Q: The target is a TnsD family Tn7-like transposition protein from Pseudomonas.

Target sequence: MWLYRNDPQWLKARLGKTPGRKEHRRPDNPFAELDSFLAEKIVVCASSIRSRPGKPVRVCKTRIGRELDALSRFEKQLDRLPMCAQALDAVCESVEDFHRRRLAWATEKLVGLKLPFSRSALYRIASIRPPIPGDNE

Starting minibinder: NHNHHEREEELRFLLEAVPNLVAAMMRRGSSKEEAFEKVREYLREIMEDKEIVEMILERARRILFG

The predicted pose of the binder on its target:
């Protein structure tokens, strides 16, 4: 084959970087391209959710999975999707961070509606349960 | 002392809420000085300790304006 003869060392160097046929199968994750593709979509989806007008919605695995039509993959195949797992860990909100976003939004609503400032009013507008006194012992 | 736990929770709430309140007032047209003075007035009505009021306001200033 002329390809081997014309540039055989360059081609062999690229092929020779794999340890051999037996080890070549180890790096071939059939989900690798899907993993990379979905991981990028996870980041874009999370940004989209955070920028939505109106009452904040939590950035979580279930929400992202539904919007990307990938929830079954995130629930059943995540061990084969390490880039997706990493992206979800990076973008998903804790309950505390989500509540912080809701309270910031509720403060904006309260000021815009010229309502009296109060803790109970803010939690009511935010549609979240206030912390029970003493929980932070 | 259940009153101490309630005061602690209110302080935690105010530390988070006051920067949001100042920012929201400014977005609605208040000057920086006007927003801080209105919030100080509210804090003085609910907090007897004037040093805690000023600490809350100074923390908000650092968060919002660096």
């Amino acid at each position: 084959m002329w390809l081997y003869r014309n540039d055989p060392q360059w081609l062999k160097a690229r092929l020779g970087k794999t340890p051999g046929r037996k080890e070549h199968r180890r790096p071939d994750n059939p989900f690798a391209e899907l993993d990379s593709f979905l991981a990028e979509k996870i980041v874009v989806c999370a940004s989209s959710i955070r920028s939505r007008p109106g009452k904040p919605v939590r950035v979580c695995k279930t929400r992202i999975g539904r919007e990307l039509d990938a929830l079954s993959r995130f629930e059943k195949q995540l061990d084969r999707l390490p880039m997706c797992a990493q992206a979800l860990d990076a973008v998903c909100e804790s309950v505390e961070d989500f509540h912080r976003r809701r309270l910031a939004w509720a403060t904006e609503k309260l000021v815009g509606l010229k309502l009296p400032f109060s803790r109970s009013a803010l939690y009511r507008i935010a549609s979240i349960r206030p912390p029970i006194p003493g929980d932070n012992e | 002392n259940h009153n101490h736990h309630e005061r602690e929770e209110e302080l935690r709430f105010l530390l988070e809420a006051v920067p949001n309140l100042v920012a929201a007032m400014m977005r609605r047209g208040s000057s920086k000085e006007e927003a801080f003075e209105k919030v100080r007035e509210y804090l003085r009505e609910i907090m007897e300790d004037k040093e805690i009021v000023e600490m809350i306001l100074e923390r908000a200033r650092r968060i919002l304006f660096g």

All structures and binding effects here are computed predictions, not measurements.

The first design swaps E to R at position 8 and E to Q at position 41, in the binder's first and second helices. Neither glutamate has a steady target contact. Keep or toss, binding-wise?

A: Keep; predicted binding improves, and this becomes the incumbent, the design to beat. Neither new residue steadily touches the target, and binder E9 loses target P131, so the contacts don't explain the gain.

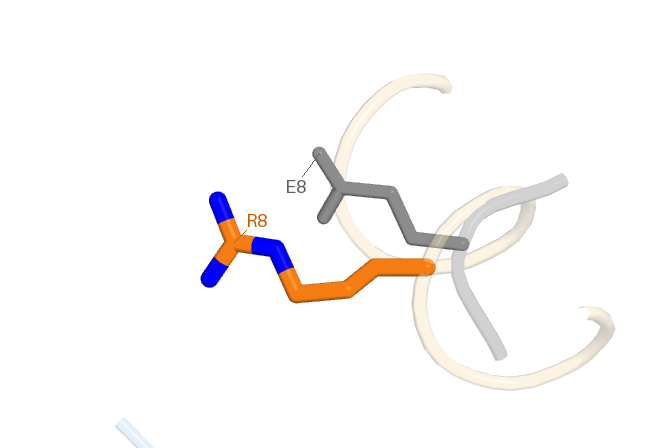
E to R at position 8, with no target residue near enough to draw; close-ups show old side chains in gray, new ones in orange and target residues in blue. Each close-up shows one of several predicted models, with close polar atoms joined by dashes; the description keeps to bonds found in a majority of the models.

Q: What happens to binding with M to L at position 25, where the first-helix methionine just grazes target V111?

A: Nothing really; it's predicted to be roughly unchanged, so the incumbent stays. Leucine rests against V111 and binder A24 gains target T107, apparently to little effect.

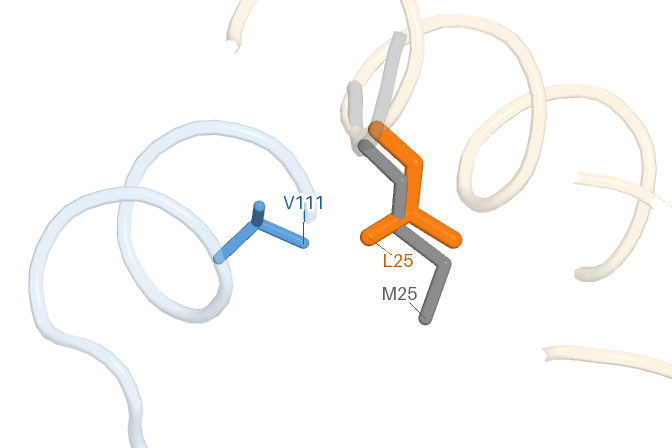
M to L at position 25, beside target V111.

Q: Binder L21, also in the first helix, lies against target T107 and F117. Judge L to N at position 21: does binding drop?

A: Yes, predicted binding drops sharply, and leucine stays. The binder can no longer be placed reliably on the target. Asparagine is probably too polar to cover the phenylalanine ring and threonine methyl as leucine does.

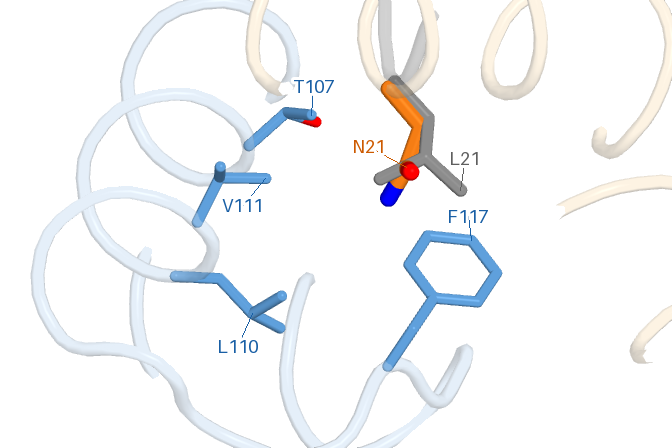
L to N at position 21, overlaid on the incumbent's pose near target T107, L110, V111 and F117.

Q: Binder E6 touches target P133. If we introduce E to R at position 6, plus L to Q at position 21 beside target T107 and F117, should we expect improvement?

A: No, expect a steep decline, and neither swap is kept. No dependable bound arrangement emerges. A second polar replacement fits a need for hydrophobic bulk at 21, though the charge reversal at 6 may contribute.

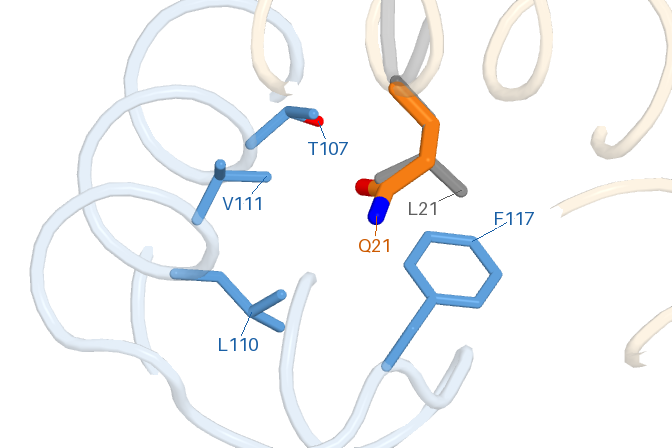
L to Q at position 21, overlaid on the incumbent's pose near target T107, L110, V111 and F117.

Q: Binder F13 nestles among target F117, R119, L122 and Y123, while binder R27 forms a salt bridge with target E108. Rate F to Y at position 13 with R to N at position 27: positive, negative or null for affinity?

A: Strongly negative, the predictions say, so both are dropped. The binder's placement becomes uncertain. Tyrosine's hydroxyl may be costly to bury, and neutral asparagine cannot keep the salt bridge; either could be responsible.

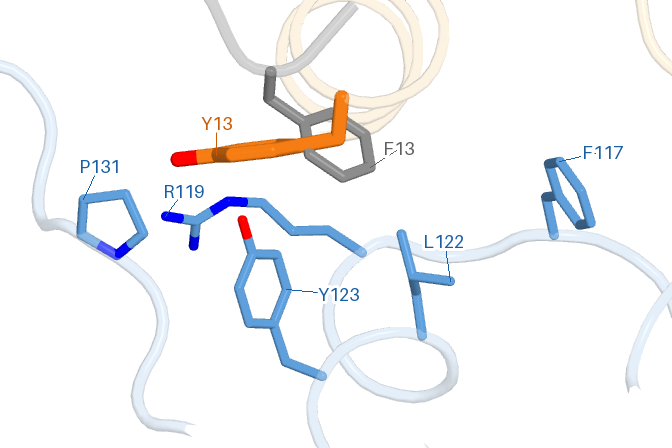
F to Y at position 13, among target F117, R119, L122 and Y123.

Q: Would F to V at position 13, in that same pocket, strengthen the grip when paired with R to N at position 27, opposite target E108?

A: No, the modelled grip weakens greatly, and the incumbent stands. There is no trustworthy pose to inspect. Valine probably underfills the pocket, but both designs share the swap at 27, so position 13 cannot take all the blame.

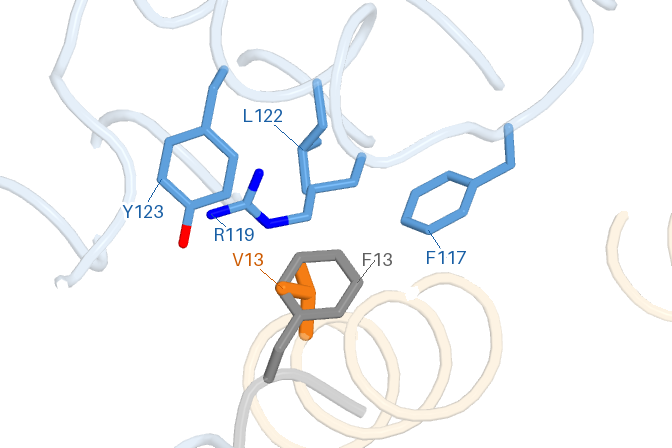
F to V at position 13, among target F117, R119, L122 and Y123.

Q: Binder H5 touches target P133, G134 and E137, hydrogen bonding to the last. Binder E6 also meets P133, and second-helix Y42 reaches target F117. H to T at position 5, E to L at position 6 and Y to V at position 42: keep or toss?

A: Toss; computed binding is far worse, with no clear way to dock. The shorter residues at 5 and 42 may fall short of the target's loops, though no swap is isolated.

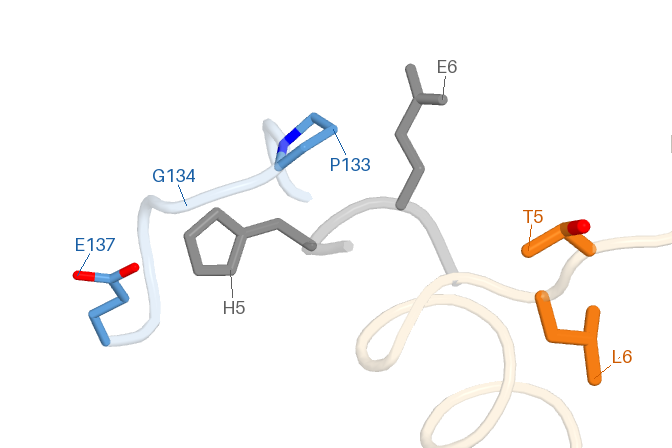
H to T at position 5 and E to L at position 6, overlaid on the incumbent's pose near target P133, G134 and E137.

Q: Binder E9 touches target P133 and hydrogen bonds to N136, binder F13 fills its pocket, and binder E16 pairs with target R100. What happens with E to Q at position 9, F to S at position 13 and E to M at position 16?

A: Predicted binding gets much weaker, and none carries forward. The new contacts are uncertain, but removing an aromatic anchor and a salt bridge together plausibly costs too much.

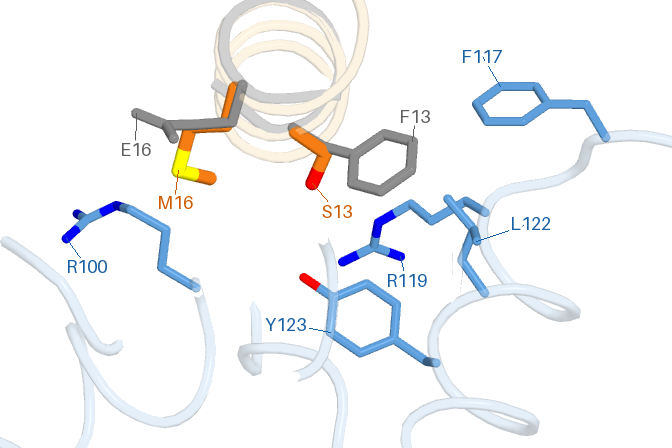
F to S at position 13 and E to M at position 16, overlaid on the incumbent's pose near target R100, F117, R119, L122 and Y123.

Q: Judge E to W at position 16 alone, replacing the salt-bridge partner of target R100: does binding drop?

A: Yes, it is predicted to drop a long way, so glutamate stays. Tryptophan reaches target L103, but the salt bridge disappears and binder N20 loses target A104 and T107. The bulky ring seems a poor trade for charge pairing and may displace its neighbor.

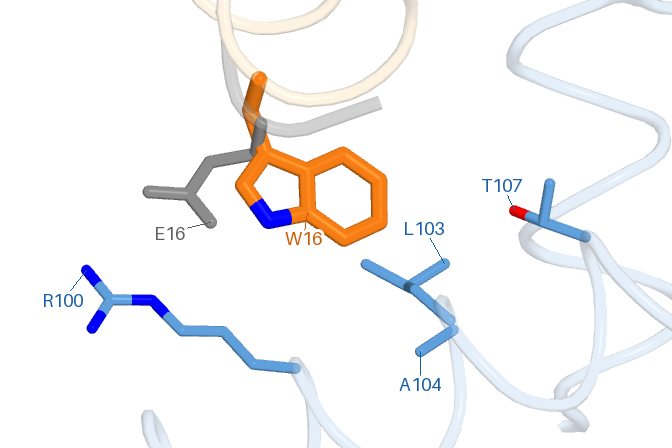
E to W at position 16, near target R100, L103, A104 and T107.

Q: Binder E9 meets target P133 and N136, binder R12 brushes N136, and binder E16 pairs with target R100. Should we expect improvement from E to L at position 9, R to E at position 12 and E to A at position 16?

A: No, expect a large decline; the incumbent holds. The complex is too uncertain to read. Losing the charge at 16 is again a plausible cause, mixed here with two other changes.

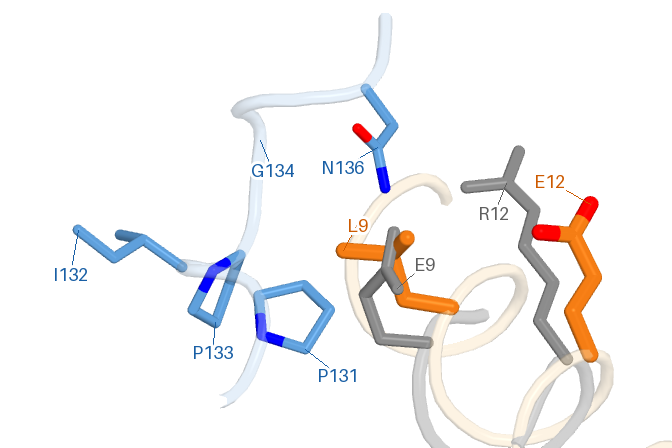
E to L at position 9 and R to E at position 12, overlaid on the incumbent's pose near target P131, P133 and N136.

Q: Binder R28, late in the first helix, leans on target V111 and G112. How does R to H at position 28 rate for affinity?

A: Positive, by prediction, making this the incumbent. Histidine keeps both contacts and also sits against target E108, hydrogen bonding to it. Binder E9 regains target P131 and a salt bridge to R119, while binder A24 meets target T107. The compact ring may let the helix seat better.

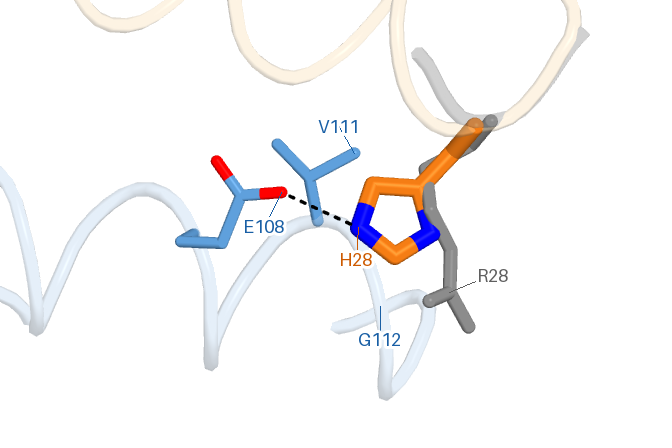
R to H at position 28, beside target E108, V111 and G112.

Q: Binder E9 and F13 now both contact target R119, and binder A24 fits against target T107, E108 and V111. Would E to R at position 9, F to R at position 13 and A to G at position 24 strengthen the grip?

A: No, the expected grip is far weaker, and all are discarded. The binder finds no convincing seat. The new arginines may repel target R119, while glycine removes a contacting methyl and tends to destabilize helices.

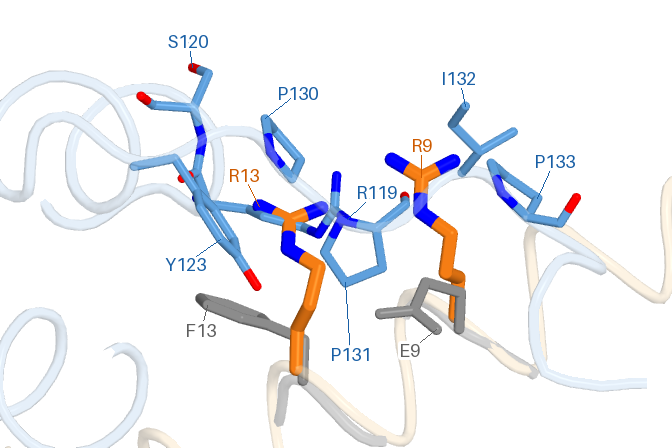
F to R at position 13 and E to R at position 9, overlaid on the incumbent's pose near target R119, Y123, P131 and P133.

Q: Binder N20, midway along the interface, touches target A104 and T107. N to F at position 20: keep or toss?

A: Toss; predicted binding worsens greatly. The ring keeps those contacts and adds target R100 and L103, but binder H5 loses its hydrogen bond to target E137, and binder E9 its salt bridge to target R119. Accommodating the ring may shift the helix.

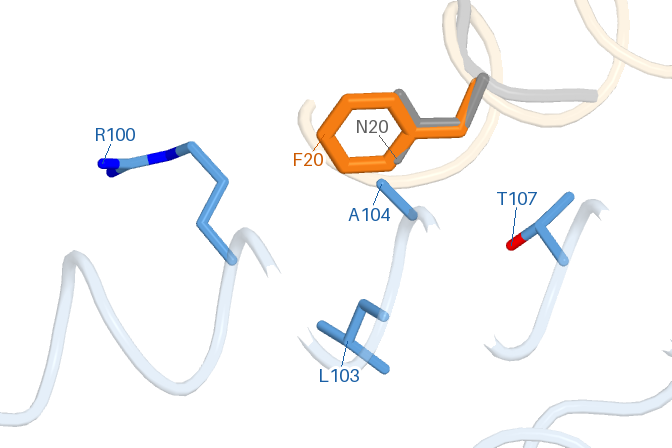
N to F at position 20, near target R100, L103, A104 and T107.

Q: Binder A17 skims target F117, and second-helix I46 has no steady target contact. What happens with A to V at position 17, I to L at position 46 and N to F at position 20, again beside target A104 and T107?

A: Predicted binding improves, and all three join the incumbent. Valine fits against target L103, F117 and L122, while phenylalanine covers target R100, L103, A104 and T107. The same two polar links are lost, as is binder E9's contact with target P131, so those links alone cannot explain the previous decline. Valine may complete a hydrophobic patch that supports the ring, but its effect cannot be separated from the swap at 46.

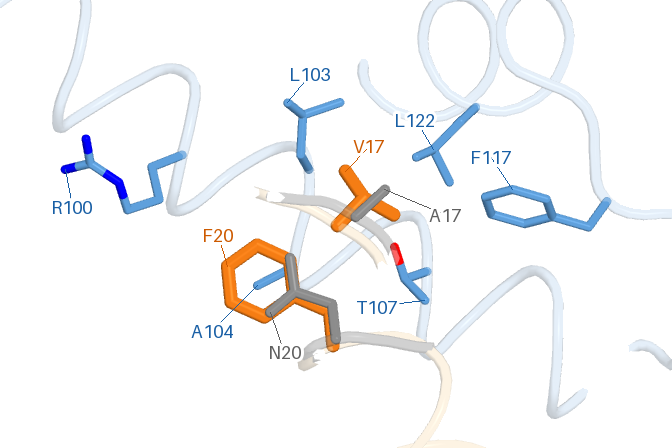
N to F at position 20 and A to V at position 17, near target R100, L103, T107, F117 and L122.

Q: Binder H5 now touches only target P133, and binder V17 meets target L103, F117 and L122. Judge H to D at position 5 with V to W at position 17: does binding drop?

A: Yes, computed binding drops, so the incumbent remains. Aspartate touches target P133 and G134; tryptophan keeps F117 and L122 but trades L103 for a hydrogen bond to target T107. Despite gains at binder E9 and M25, binder F13 loses target F117, and binder E16 and F20 lose their packing against target R100. Tryptophan probably crowds its neighbors, though aspartate may also matter.

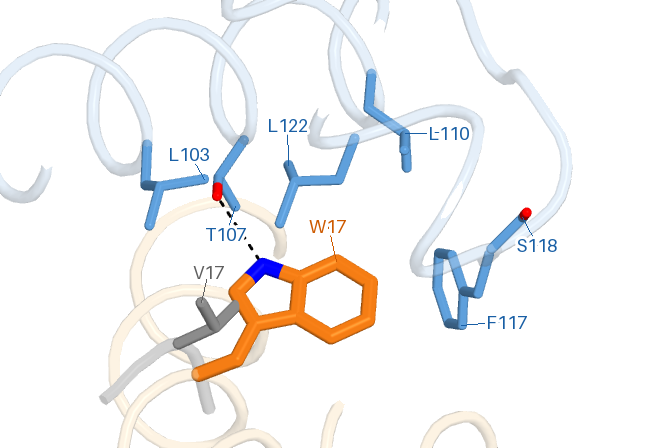
V to W at position 17, among target L103, T107, F117 and L122.

Q: Binder E9 touches target P133, binder F20 spans target R100, L103, A104 and T107, and binder Y42 meets target F117. Should we expect improvement from E to R at position 9, F to L at position 20 and Y to F at position 42?

A: No, expect a severe decline, and none is kept. The docking is unreliable. Leucine may cover too little of the target helix, arginine may repel target R119, or the missing hydroxyl may matter.

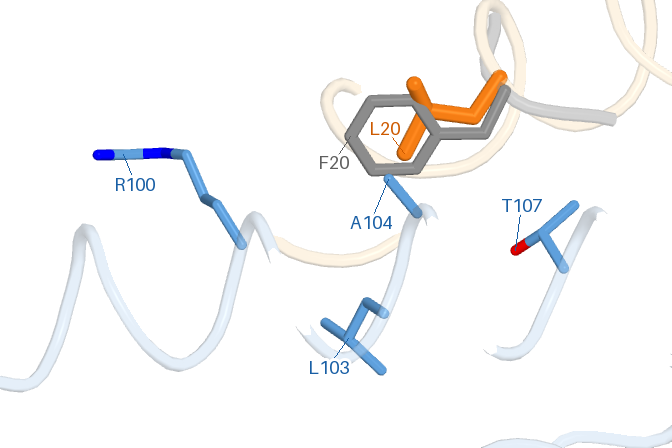
F to L at position 20, near target R100, L103, A104 and T107.

Q: Rate F to Y at position 20, on that same target helix, with L to I at position 21, where leucine meets target T107 and F117.

A: Heavily negative for predicted affinity, leaving the incumbent in place. No well-defined complex emerges. Since the swaps only add a hydroxyl and move a branch, this patch appears sensitive to fine detail at one or both positions.

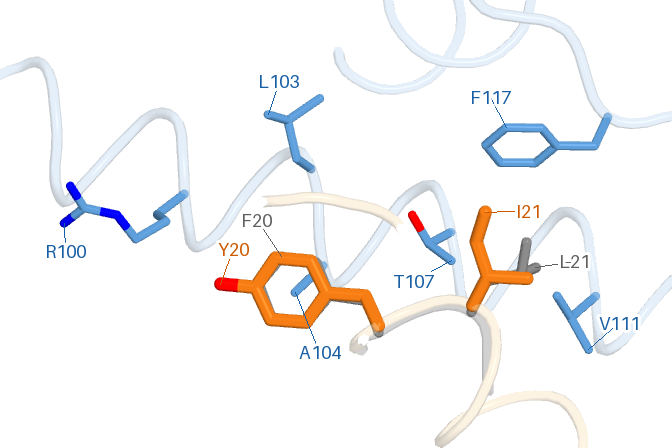
F to Y at position 20 and L to I at position 21, near target R100, L103, T107, V111 and F117.

Q: Which design is best overall?

A: The incumbent, predicted to bind far better than the start, with a confidently modelled interface. It carries R8, V17, F20, H28, Q41 and L46.

Final sequence: NHNHHERREELRFLLEVVPFLVAAMMRHGSSKEEAFEKVRQYLRELMEDKEIVEMILERARRILFG

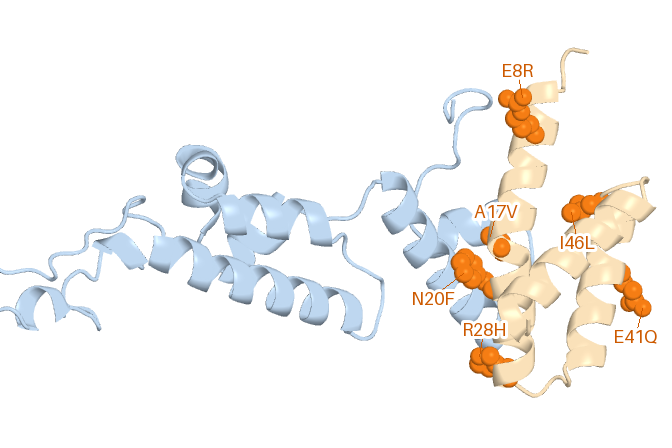
The final complex, with the target pale blue, the binder pale orange and side chains that differ from the start as orange spheres.

Q: What does this target want from a binder?

A: The predictions favor a helix with a closely fitted hydrophobic face. Binder F13 sits among target F117, R119, L122 and Y123; binder V17 and L21 also meet F117, as does second-helix Y42; and small binder A24 lies against target T107, E108 and V111. Phenylalanine at 20 is favored alongside V17 and L46, but not alone.

Around that face, they favor complementary polar partners: glutamate at 16 for target R100, and arginine at 27 and histidine at 28 for target E108. Single swaps support the choices at 16, 21 and 28; the others rest on combined changes.

They disfavor polar residues at 21 and losing the acid at 16. Less certainly, they argue against replacing F13, or placing arginine at 9 or tryptophan at 17. Extra contacts alone are no reason to keep a swap, because a larger side chain must also suit its neighbors.